# Substitutions in a nanobody against a DUF4926 protein

The target is a DUF4926 domain-containing protein from Chroococcales.

Target sequence: MNKPELFDVIELLTDIPEFSLRKGEQGAIIDNYEDGVCSIEFTNKKGETTANCSIPQDKFTVVWSSKTEQWLTPIVPR

Starting nanobody, numbered sequentially along the chain: QVQLVESGGGVVQPGRSLRLSCAASGFTGGFYIMGWYRQAPGKQRELVAYISSSSGATRYADSVKGRFTISRDNSKNTMYLQMNSLKPEDTAVYYCARLDYGYDVHRYWGQGTQVTVSS

The predicted pose of the binder on its target:
Amino acid sequence: MNKPELFDVIELLTDIPEFSLRKGEQGAIIDNYEDGVCSIEFTNKKGETTANCSIPQDKFTVVWSSKTEQWLTPIVPR
Amino acid sequence: QVQLVESGGGVVQPGRSLRLSCAASGFTGGFYIMGWYRQAPGKQRELVAYISSSSGATRYADSVKGRFTISRDNSKNTMYLQMNSLKPEDTAVYYCARLDYGYDVHRYWGQGTQVTVSS
Repeated sequence: MNKPELFDVIELLTDIPEFSLRKGEQGAIIDNYEDGVCSIEFTNKKGETTANCSIPQDKFTVVWSSKTEQWLTPIVPR
Repeated sequence: QVQLVESGGGVVQPGRSLRLSCAASGFTGGFYIMGWYRQAPGKQRELVAYISSSSGATRYADSVKGRFTISRDNSKNTMYLQMNSLKPEDTAVYYCARLDYGYDVHRYWGQGTQVTVSS
């Protein structure tokens, strides 16, 4: 699993019901912590915040790397 | 042309205040995040303060909570960082940053503004 970095775009690997988030939703990393938890902003198509929460990195995959500015190969098939 | 222009950095004594500004121009709507980040010598770039695109919800690094305030003036397309009770540990280059990520992904950083807190 790639190490998450600030401003990576991620995709959820599972539902997170306590924040009304569904598998496949994309968000952006706004902060990363030493314990592998990241603070992630999720928005809707209008650009409105739908969730801003801390999520362990085993619950998401990086789909766009801010370091390389490239889309990543899928890690887990759907 | 899309642009982020930072201003307000400088050299100040401990305990003093600075206000940083980030003027944004040329952006369209959509999914995005925007905030202030900083990088001290020998350290990784870290979040300082984040403000949501629409709700005004905020998030702060633990090291700055209670001292820094992020805000946005929608009429001026400008984001602010009010930095109070500055400490030498706040010395860093401060970056205004935006990531658009709905249809396509584009990352924007300002050139950075130096904040130095020293006696």

All structures and binding outcomes here are computational predictions, and none has been measured.

## Candidate 1: G30->D, F31->Y, Y50->R

With G30->D and F31->Y in the nanobody's CDR1 and Y50->R in CDR2, this candidate ranks worse than the start, which remains the working design. The substitutions add two charges and a CDR1 hydroxyl, but neither sequence has a reliable pose, so contacts cannot explain the drop.

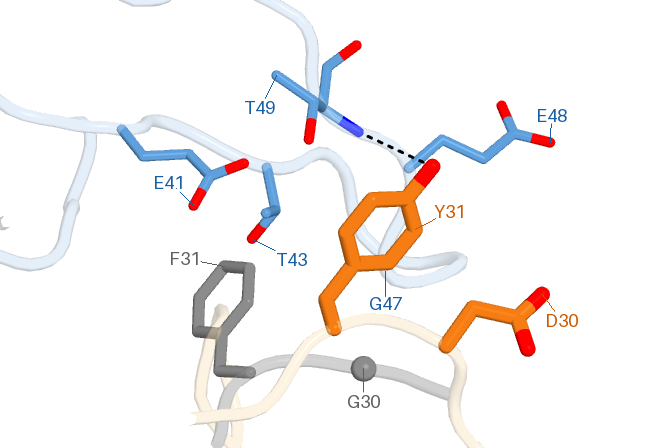
F31->Y and G30->D near target E41, T43 and T49, with the old binder overlaid on the new pose, old side chains gray, new ones orange and target residues blue. These views use one predicted model apiece and draw its polar contacts as dashes; some don't hold up in repeat predictions, and the text doesn't count them.

## Candidate 2: F31->S, I33->K, S52->Y

Combining F31->S, I33->K and S52->Y is expected to give a weaker binder. CDR1 trades two hydrophobic side chains for a polar and a charged one, while CDR2 gains a ring. Where they would meet the target is uncertain.

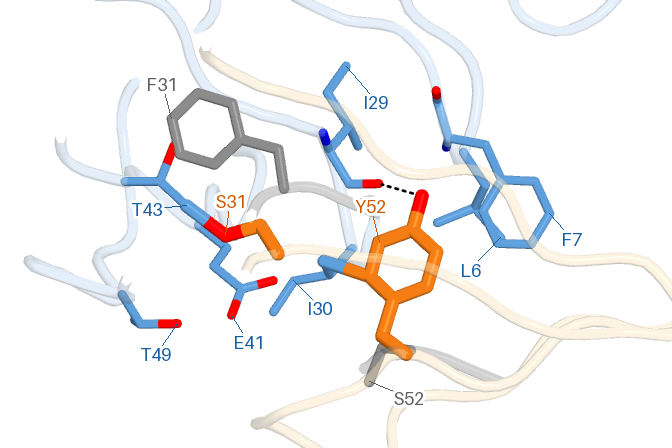
F31->S and S52->Y near target F7, I30 and E41, with the old binder overlaid on the new pose.

## Candidate 3: S52->K, S54->T, Y101->A

The set S52->K, S54->T and Y101->A ranks worse. It adds charge and branching to CDR2 and strips a ring from CDR3, with no dependable placement to show which matters.

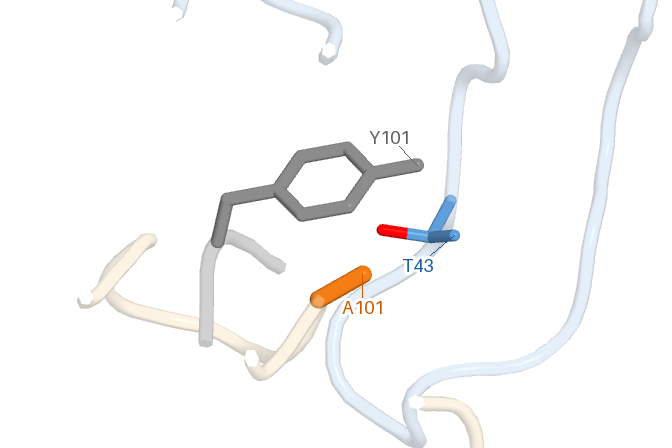
Y101->A beside target T43, with the old binder superposed on the new pose.

## Candidate 4: Y50->G, S52->L, L99->V

Together, Y50->G, S52->L and L99->V are expected to weaken binding. CDR2 loses an aromatic side chain and gains an aliphatic one, and position 99 in CDR3 shrinks. The complex is too uncertain to suggest a cause.

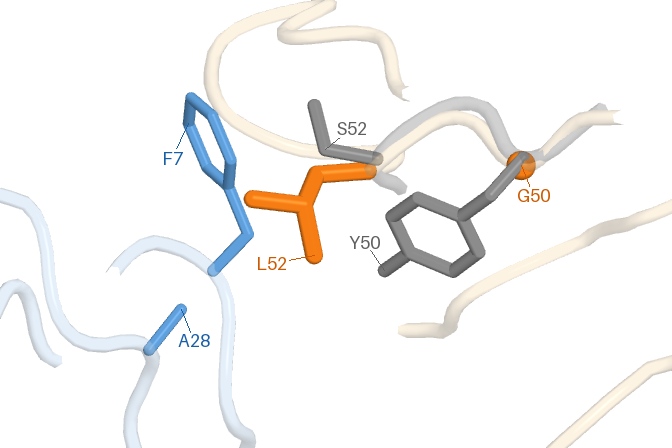
S52->L and Y50->G near target F7 and A28, with the old binder superposed on the new pose.

## Candidate 5: I33->L, S53->N, R107->I

With I33->L, S53->N and R107->I, the nanobody ranks about the same, and the start is retained. A reshaped hydrophobe, an added amide and a lost CDR3 charge leave the pose unresolved, so the tie says little about these positions.

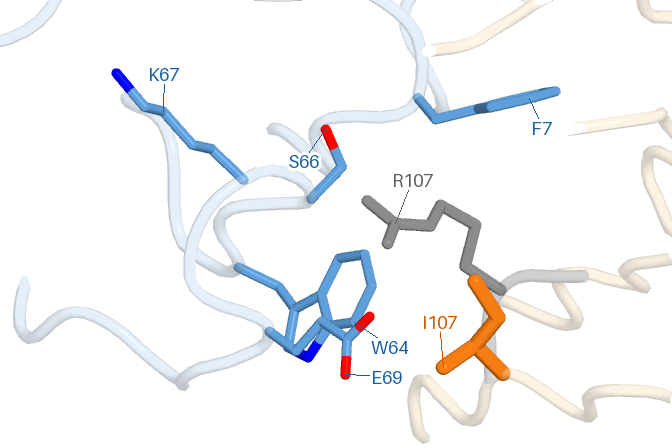
R107->I with target W64, S66 and E69.

## Candidate 6: Y50->R, S52->T, L99->F

The combination of Y50->R, S52->T and L99->F is expected to be a far stronger binder and becomes the working design.

There is now a credible pose to read. In CDR3, F99 rests against target F7, W64 and S66, where a phenyl ring plausibly fits the aromatic neighbors better than leucine. In CDR2, R50 lies against target F7, hydrogen-bonds to the backbone of target I30 and forms a salt bridge with target D31. Binder T52 only grazes target I30.

No single substitution can take the credit. R50 also appears in candidate 1, so arginine there does not guarantee a defined pose.

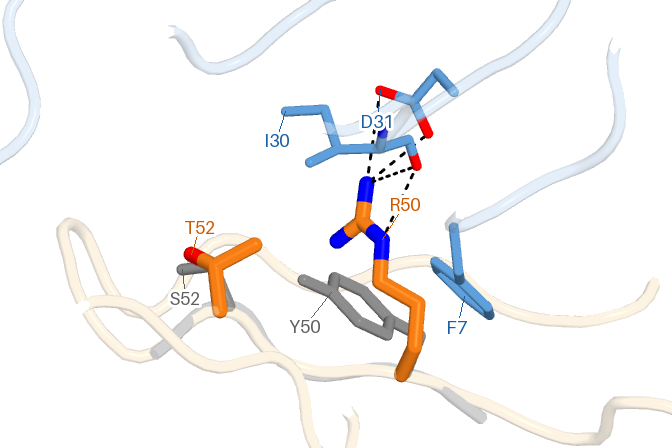
Y50->R and S52->T near target F7, I30 and D31, with the old binder overlaid on the new pose.

## Candidate 7: R50->Y, A57->T, H106->K

Against the new working design, R50->Y, A57->T and H106->K rank worse. Binder Y50 keeps the hydrogen bond to target I30 and packs against target L6 and F7, but a neutral ring cannot retain the salt bridge to D31. Binder position 57 makes no consistent contact either way, and K106 loses histidine's faint contact with target W64 and E69.

The pose also moves: binder Y101 trades its hydrogen bond to the target F7 backbone for one to E41, and binder R59 stops packing against target D31. The cost could lie in the local losses or this rearrangement.

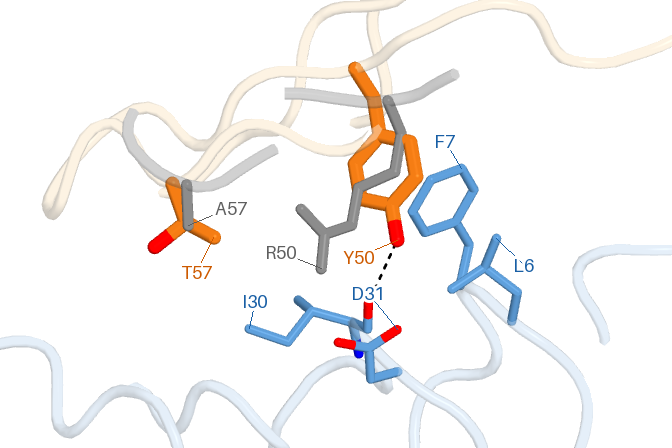
R50->Y and A57->T with target L6, F7, I30 and D31.

## Candidate 8: S54->N, G102->K, R107->N

Introducing S54->N, G102->K and R107->N gives a candidate that ranks far worse and has no reliable pose. In the working design, S54 hydrogen-bonds to target E41, while R107 forms a salt bridge with target E69 and hydrogen-bonds to the backbone of target S66 and K67.

Asparagine has neither arginine's reach nor its charge, so that network probably suffers. Lysine may also crowd the spot where binder G102 brushes target G47.

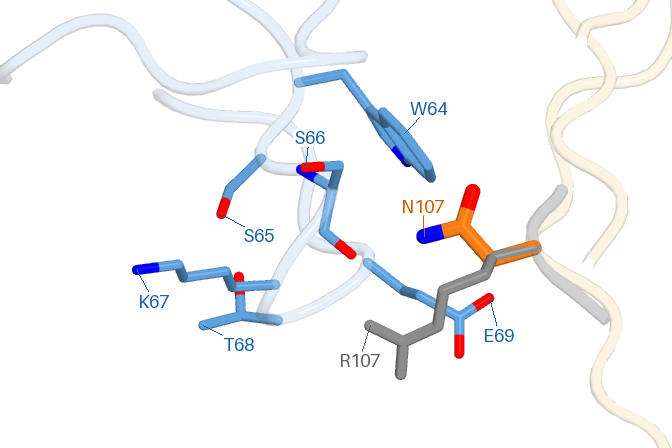
R107->N near target S66, K67 and E69, with the variant placed on the earlier design's pose.

## Candidate 9: I33->W, R50->S, T52->L

With I33->W, R50->S and T52->L, the nanobody is expected to be a much weaker binder, and its placement becomes uncertain. Serine is probably too short to replace the contacts of binder R50 with target F7, I30 and D31. Binder I33 already sits against target F7, so tryptophan may overfill that space, while L52 removes a hydroxyl near target I30.

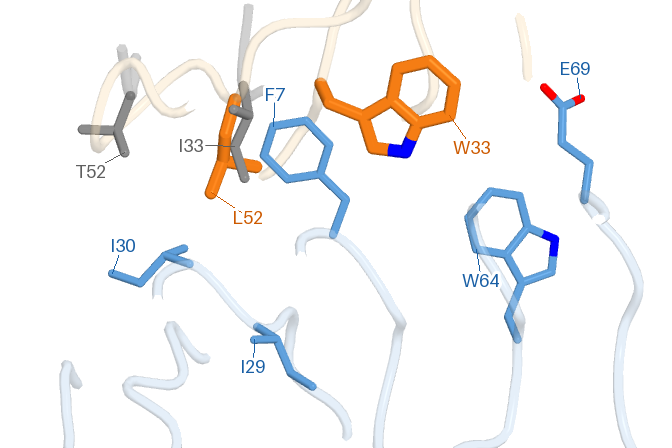
I33->W and T52->L with target F7, I30 and W64.

## Candidate 10: F31->Y, R50->F, Y103->W

The aromatic substitutions F31->Y, R50->F and Y103->W rank worse. Binder F50 covers target L6, F7 and I30, but its ring offers neither arginine's hydrogen bond nor its salt bridge. Binder Y31 keeps target T43 while losing the packing with E41 and the backbone hydrogen bond with G47. Binder W103 loses a marginal contact with target K45.

The nanobody shifts, and its Y101 gives up target V9 and the hydrogen bond to the F7 backbone. The added packing apparently does not repay these losses.

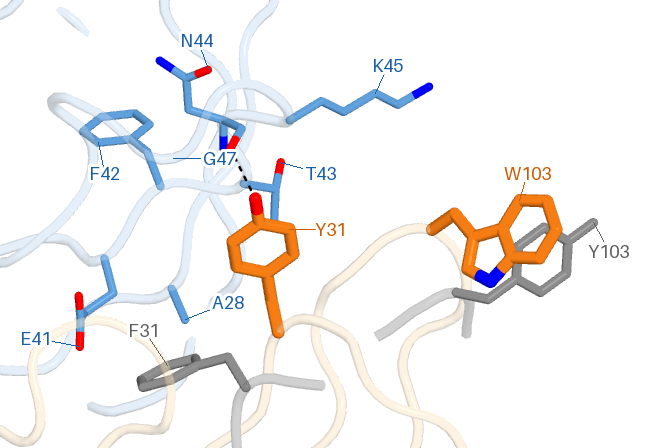
F31->Y and Y103->W with target E41, T43, K45 and G47.

## Candidate 11: I33->M, R59->K, R107->Q

This candidate carries I33->M, R59->K and R107->Q, and it ranks far worse, with no trustworthy pose. Both replaced arginines form salt bridges in the working design, R59 with target D31 and R107 with target E69.

Lysine keeps the charge but lacks the flat guanidinium group with its several hydrogen-bond donors, and glutamine is neutral. Methionine also puts a more flexible chain where I33 meets target F7. Any of these could contribute.

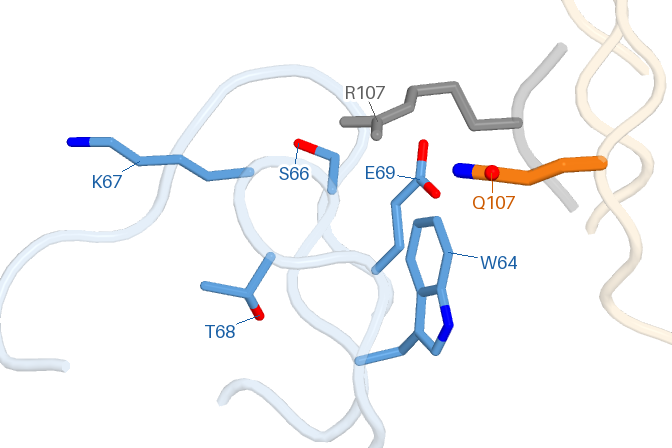
R107->Q with target S66, K67 and E69.

## Candidate 12: S54->G, F99->V, V105->E

Making S54->G, F99->V and V105->E is expected to weaken binding greatly, and the pose is no longer well defined. Binder F99 and V105 both lean on target W64 in the working design, with V105 also reaching target V9 and W71.

Shrinking one and charging the other probably spoils the fit to this hydrophobic patch, since burying a carboxylate is costly. Glycine also removes the hydroxyl that bonds to target E41, though its share cannot be separated.

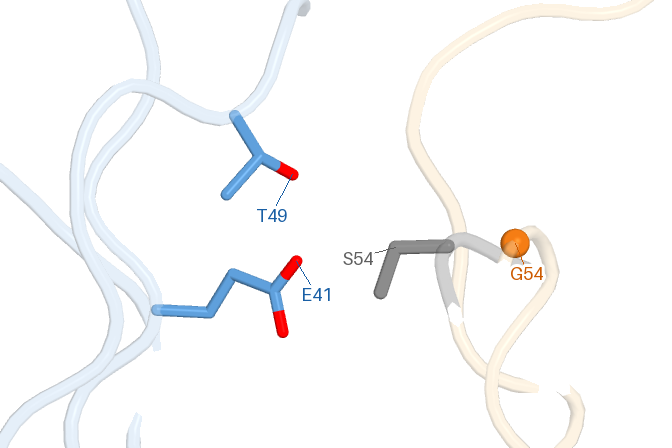
S54->G near target E41 and T49, with the variant placed on the earlier design's pose.

## Candidate 13: R50->Y, Y101->L, V105->A

The trio R50->Y, Y101->L and V105->A ranks worse. Binder L101 nestles among target F7, V9, A28 and W64, but loses tyrosine's hydrogen bond to the F7 backbone. Binder A105 still touches target W64 and W71 while falling short of V9. Binder Y50 again gains target L6 and gives up the D31 salt bridge.

Both CDR3 replacements stay hydrophobic, which may be why the pose survives here.

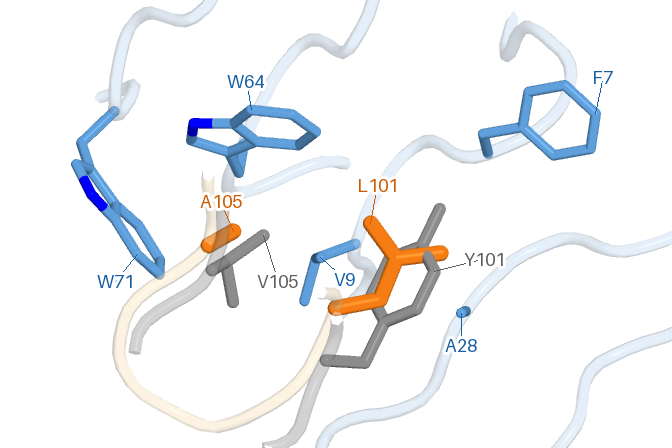
Y101->L and V105->A with target F7, V9, A28, W64 and W71.

## Candidate 14: F31->Q, R59->T, R107->T

After F31->Q, R59->T and R107->T, the nanobody is expected to be a far weaker binder. Its T59 touches target F7 instead of pairing with D31, and its T107 makes no lasting contact. Binder Q31 swaps phenylalanine's contacts for a hydrogen bond to the target T43 backbone.

As the pose shifts, even the unchanged binder R50 loses its bonds to target I30 and D31, and framework L47 leaves target F7. This suggests that the replaced side chains help hold the whole nanobody in register.

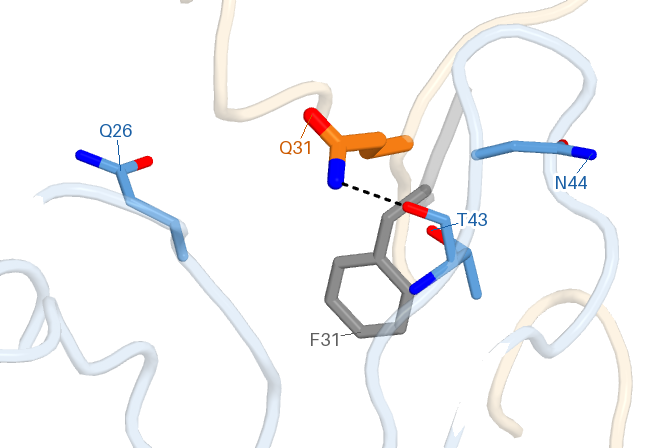
F31->Q near target Q26, T43 and N44, with the old binder overlaid on the new pose.

## Candidate 15: R59->S, F99->N, Y101->F

Taken together, R59->S, F99->N and Y101->F rank far worse and leave the placement in doubt. Serine cannot form the salt bridge to target D31, and asparagine puts a polar amide where a ring meets target F7 and W64. Binder F101 lacks the hydroxyl that likely bonds to the target F7 backbone. Each is a plausible cause.

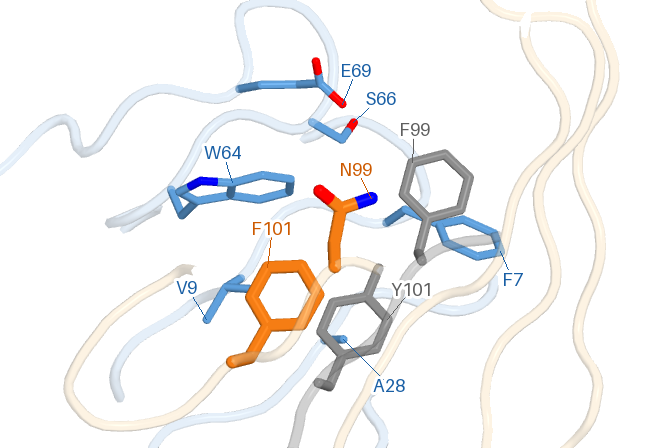
Y101->F and F99->N with target F7, V9, A28 and W64.

## Candidate 16: R50->Y, S54->G, A57->T

With R50->Y, S54->G and A57->T, the candidate is expected to be a stronger binder, and all three enter the working design.

Binder Y50 packs against target L6, F7 and I30 and keeps the I30 backbone hydrogen bond. Unlike alanine, binder T57 engages the target, touching I30 and hydrogen-bonding to N52. Binder G54 loses serine's bond to target E41 and only skims the surface, but neighboring S55 gains a backbone hydrogen bond to target T49, and binder T52 settles against target I30. These gains seem to outweigh losing the position 50 salt bridge and the bond from binder R107 to target S66.

Candidate 7 also has Y50 and T57, yet ranks worse. Glycine may let CDR2 sit closer, or H106->K may have hurt that candidate; the comparison cannot distinguish the two.

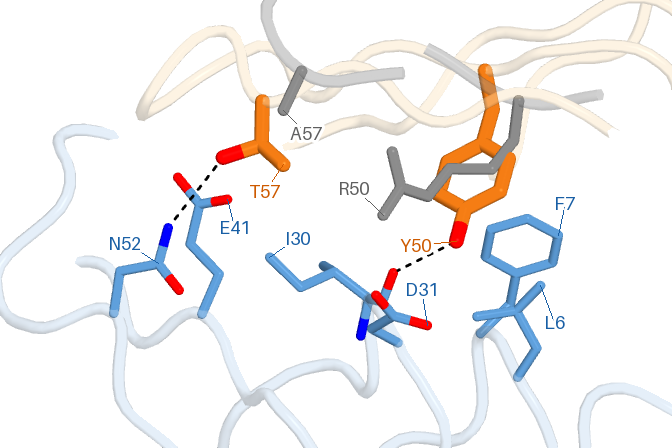
R50->Y and A57->T with target L6, F7, I30, D31 and N52.

## Candidate 17: G54->H, D104->K, R107->H

Relative to the updated working design, G54->H, D104->K and R107->H rank far worse. Binder H107 touches and hydrogen-bonds to target E69, but the salt bridge is gone, as expected for a mostly neutral side chain. Binder K104 loses the hydrogen bond that aspartate accepts from target W71.

Binder H54 rests on target T49, while nearby T52 and S55 lose hydrogen bonds to target E41, and S55 also loses its bond to T49. The larger residue may be displacing the loop.

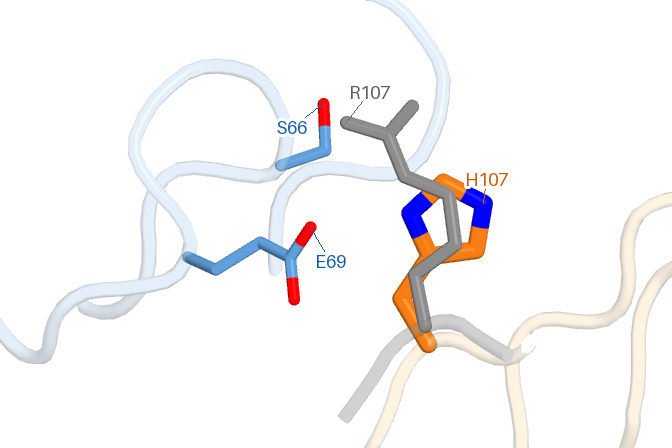
R107->H with target S66 and E69.

## The final design and what the predictions favor

Candidate 16 is the best overall and ranks far better than the start. Its net substitutions are S52->T, S54->G, A57->T and L99->F, with position 50 back at tyrosine.

Final sequence: QVQLVESGGGVVQPGRSLRLSCAASGFTGGFYIMGWYRQAPGKQRELVAYITSGSGTTRYADSVKGRFTISRDNSKNTMYLQMNSLKPEDTAVYYCARFDYGYDVHRYWGQGTQVTVSS

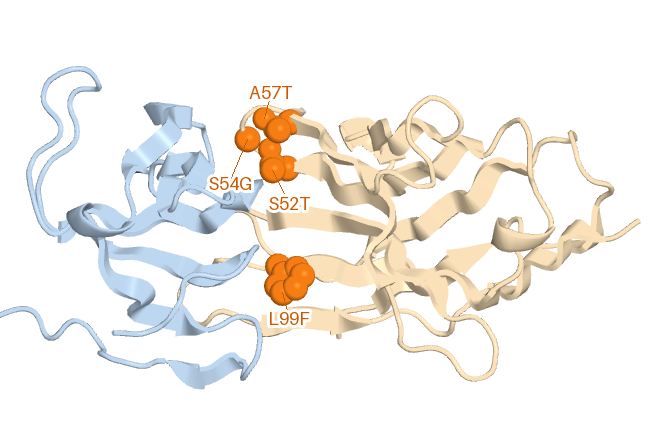
The final complex, with the target pale blue, the binder pale orange and side chains that differ from the start as orange spheres.

The predictions favor hydrophobic cover for target F7, V9, W64 and W71. The binder supplies an aromatic F99, supported by aliphatic I33, L47 and V105. Its Y101 combines packing with a hydrogen bond to the target F7 backbone, its D104 bonds to target W71, and its F31 lies against target E41 and T43.

They also favor arginine at binder positions 59 and 107, paired with target D31 and E69. Once a pose is established, every candidate replacing either ranks far worse.

In CDR2, the preferred side chains both pack and hydrogen-bond: tyrosine or arginine at 50, depending on its neighbors, and threonine at 52 and 57. Glycine at 54 accompanies the best arrangement, in which binder S55 bonds to target E41, T49 and N52.

The predictions argue against removing those two arginines, putting small or polar residues at binder 99, charging 105, reversing the charge at 104, or adding bulk at 33 and 54. Because the substitutions always come in groups, each preference is an inference from combined outcomes and modelled contacts.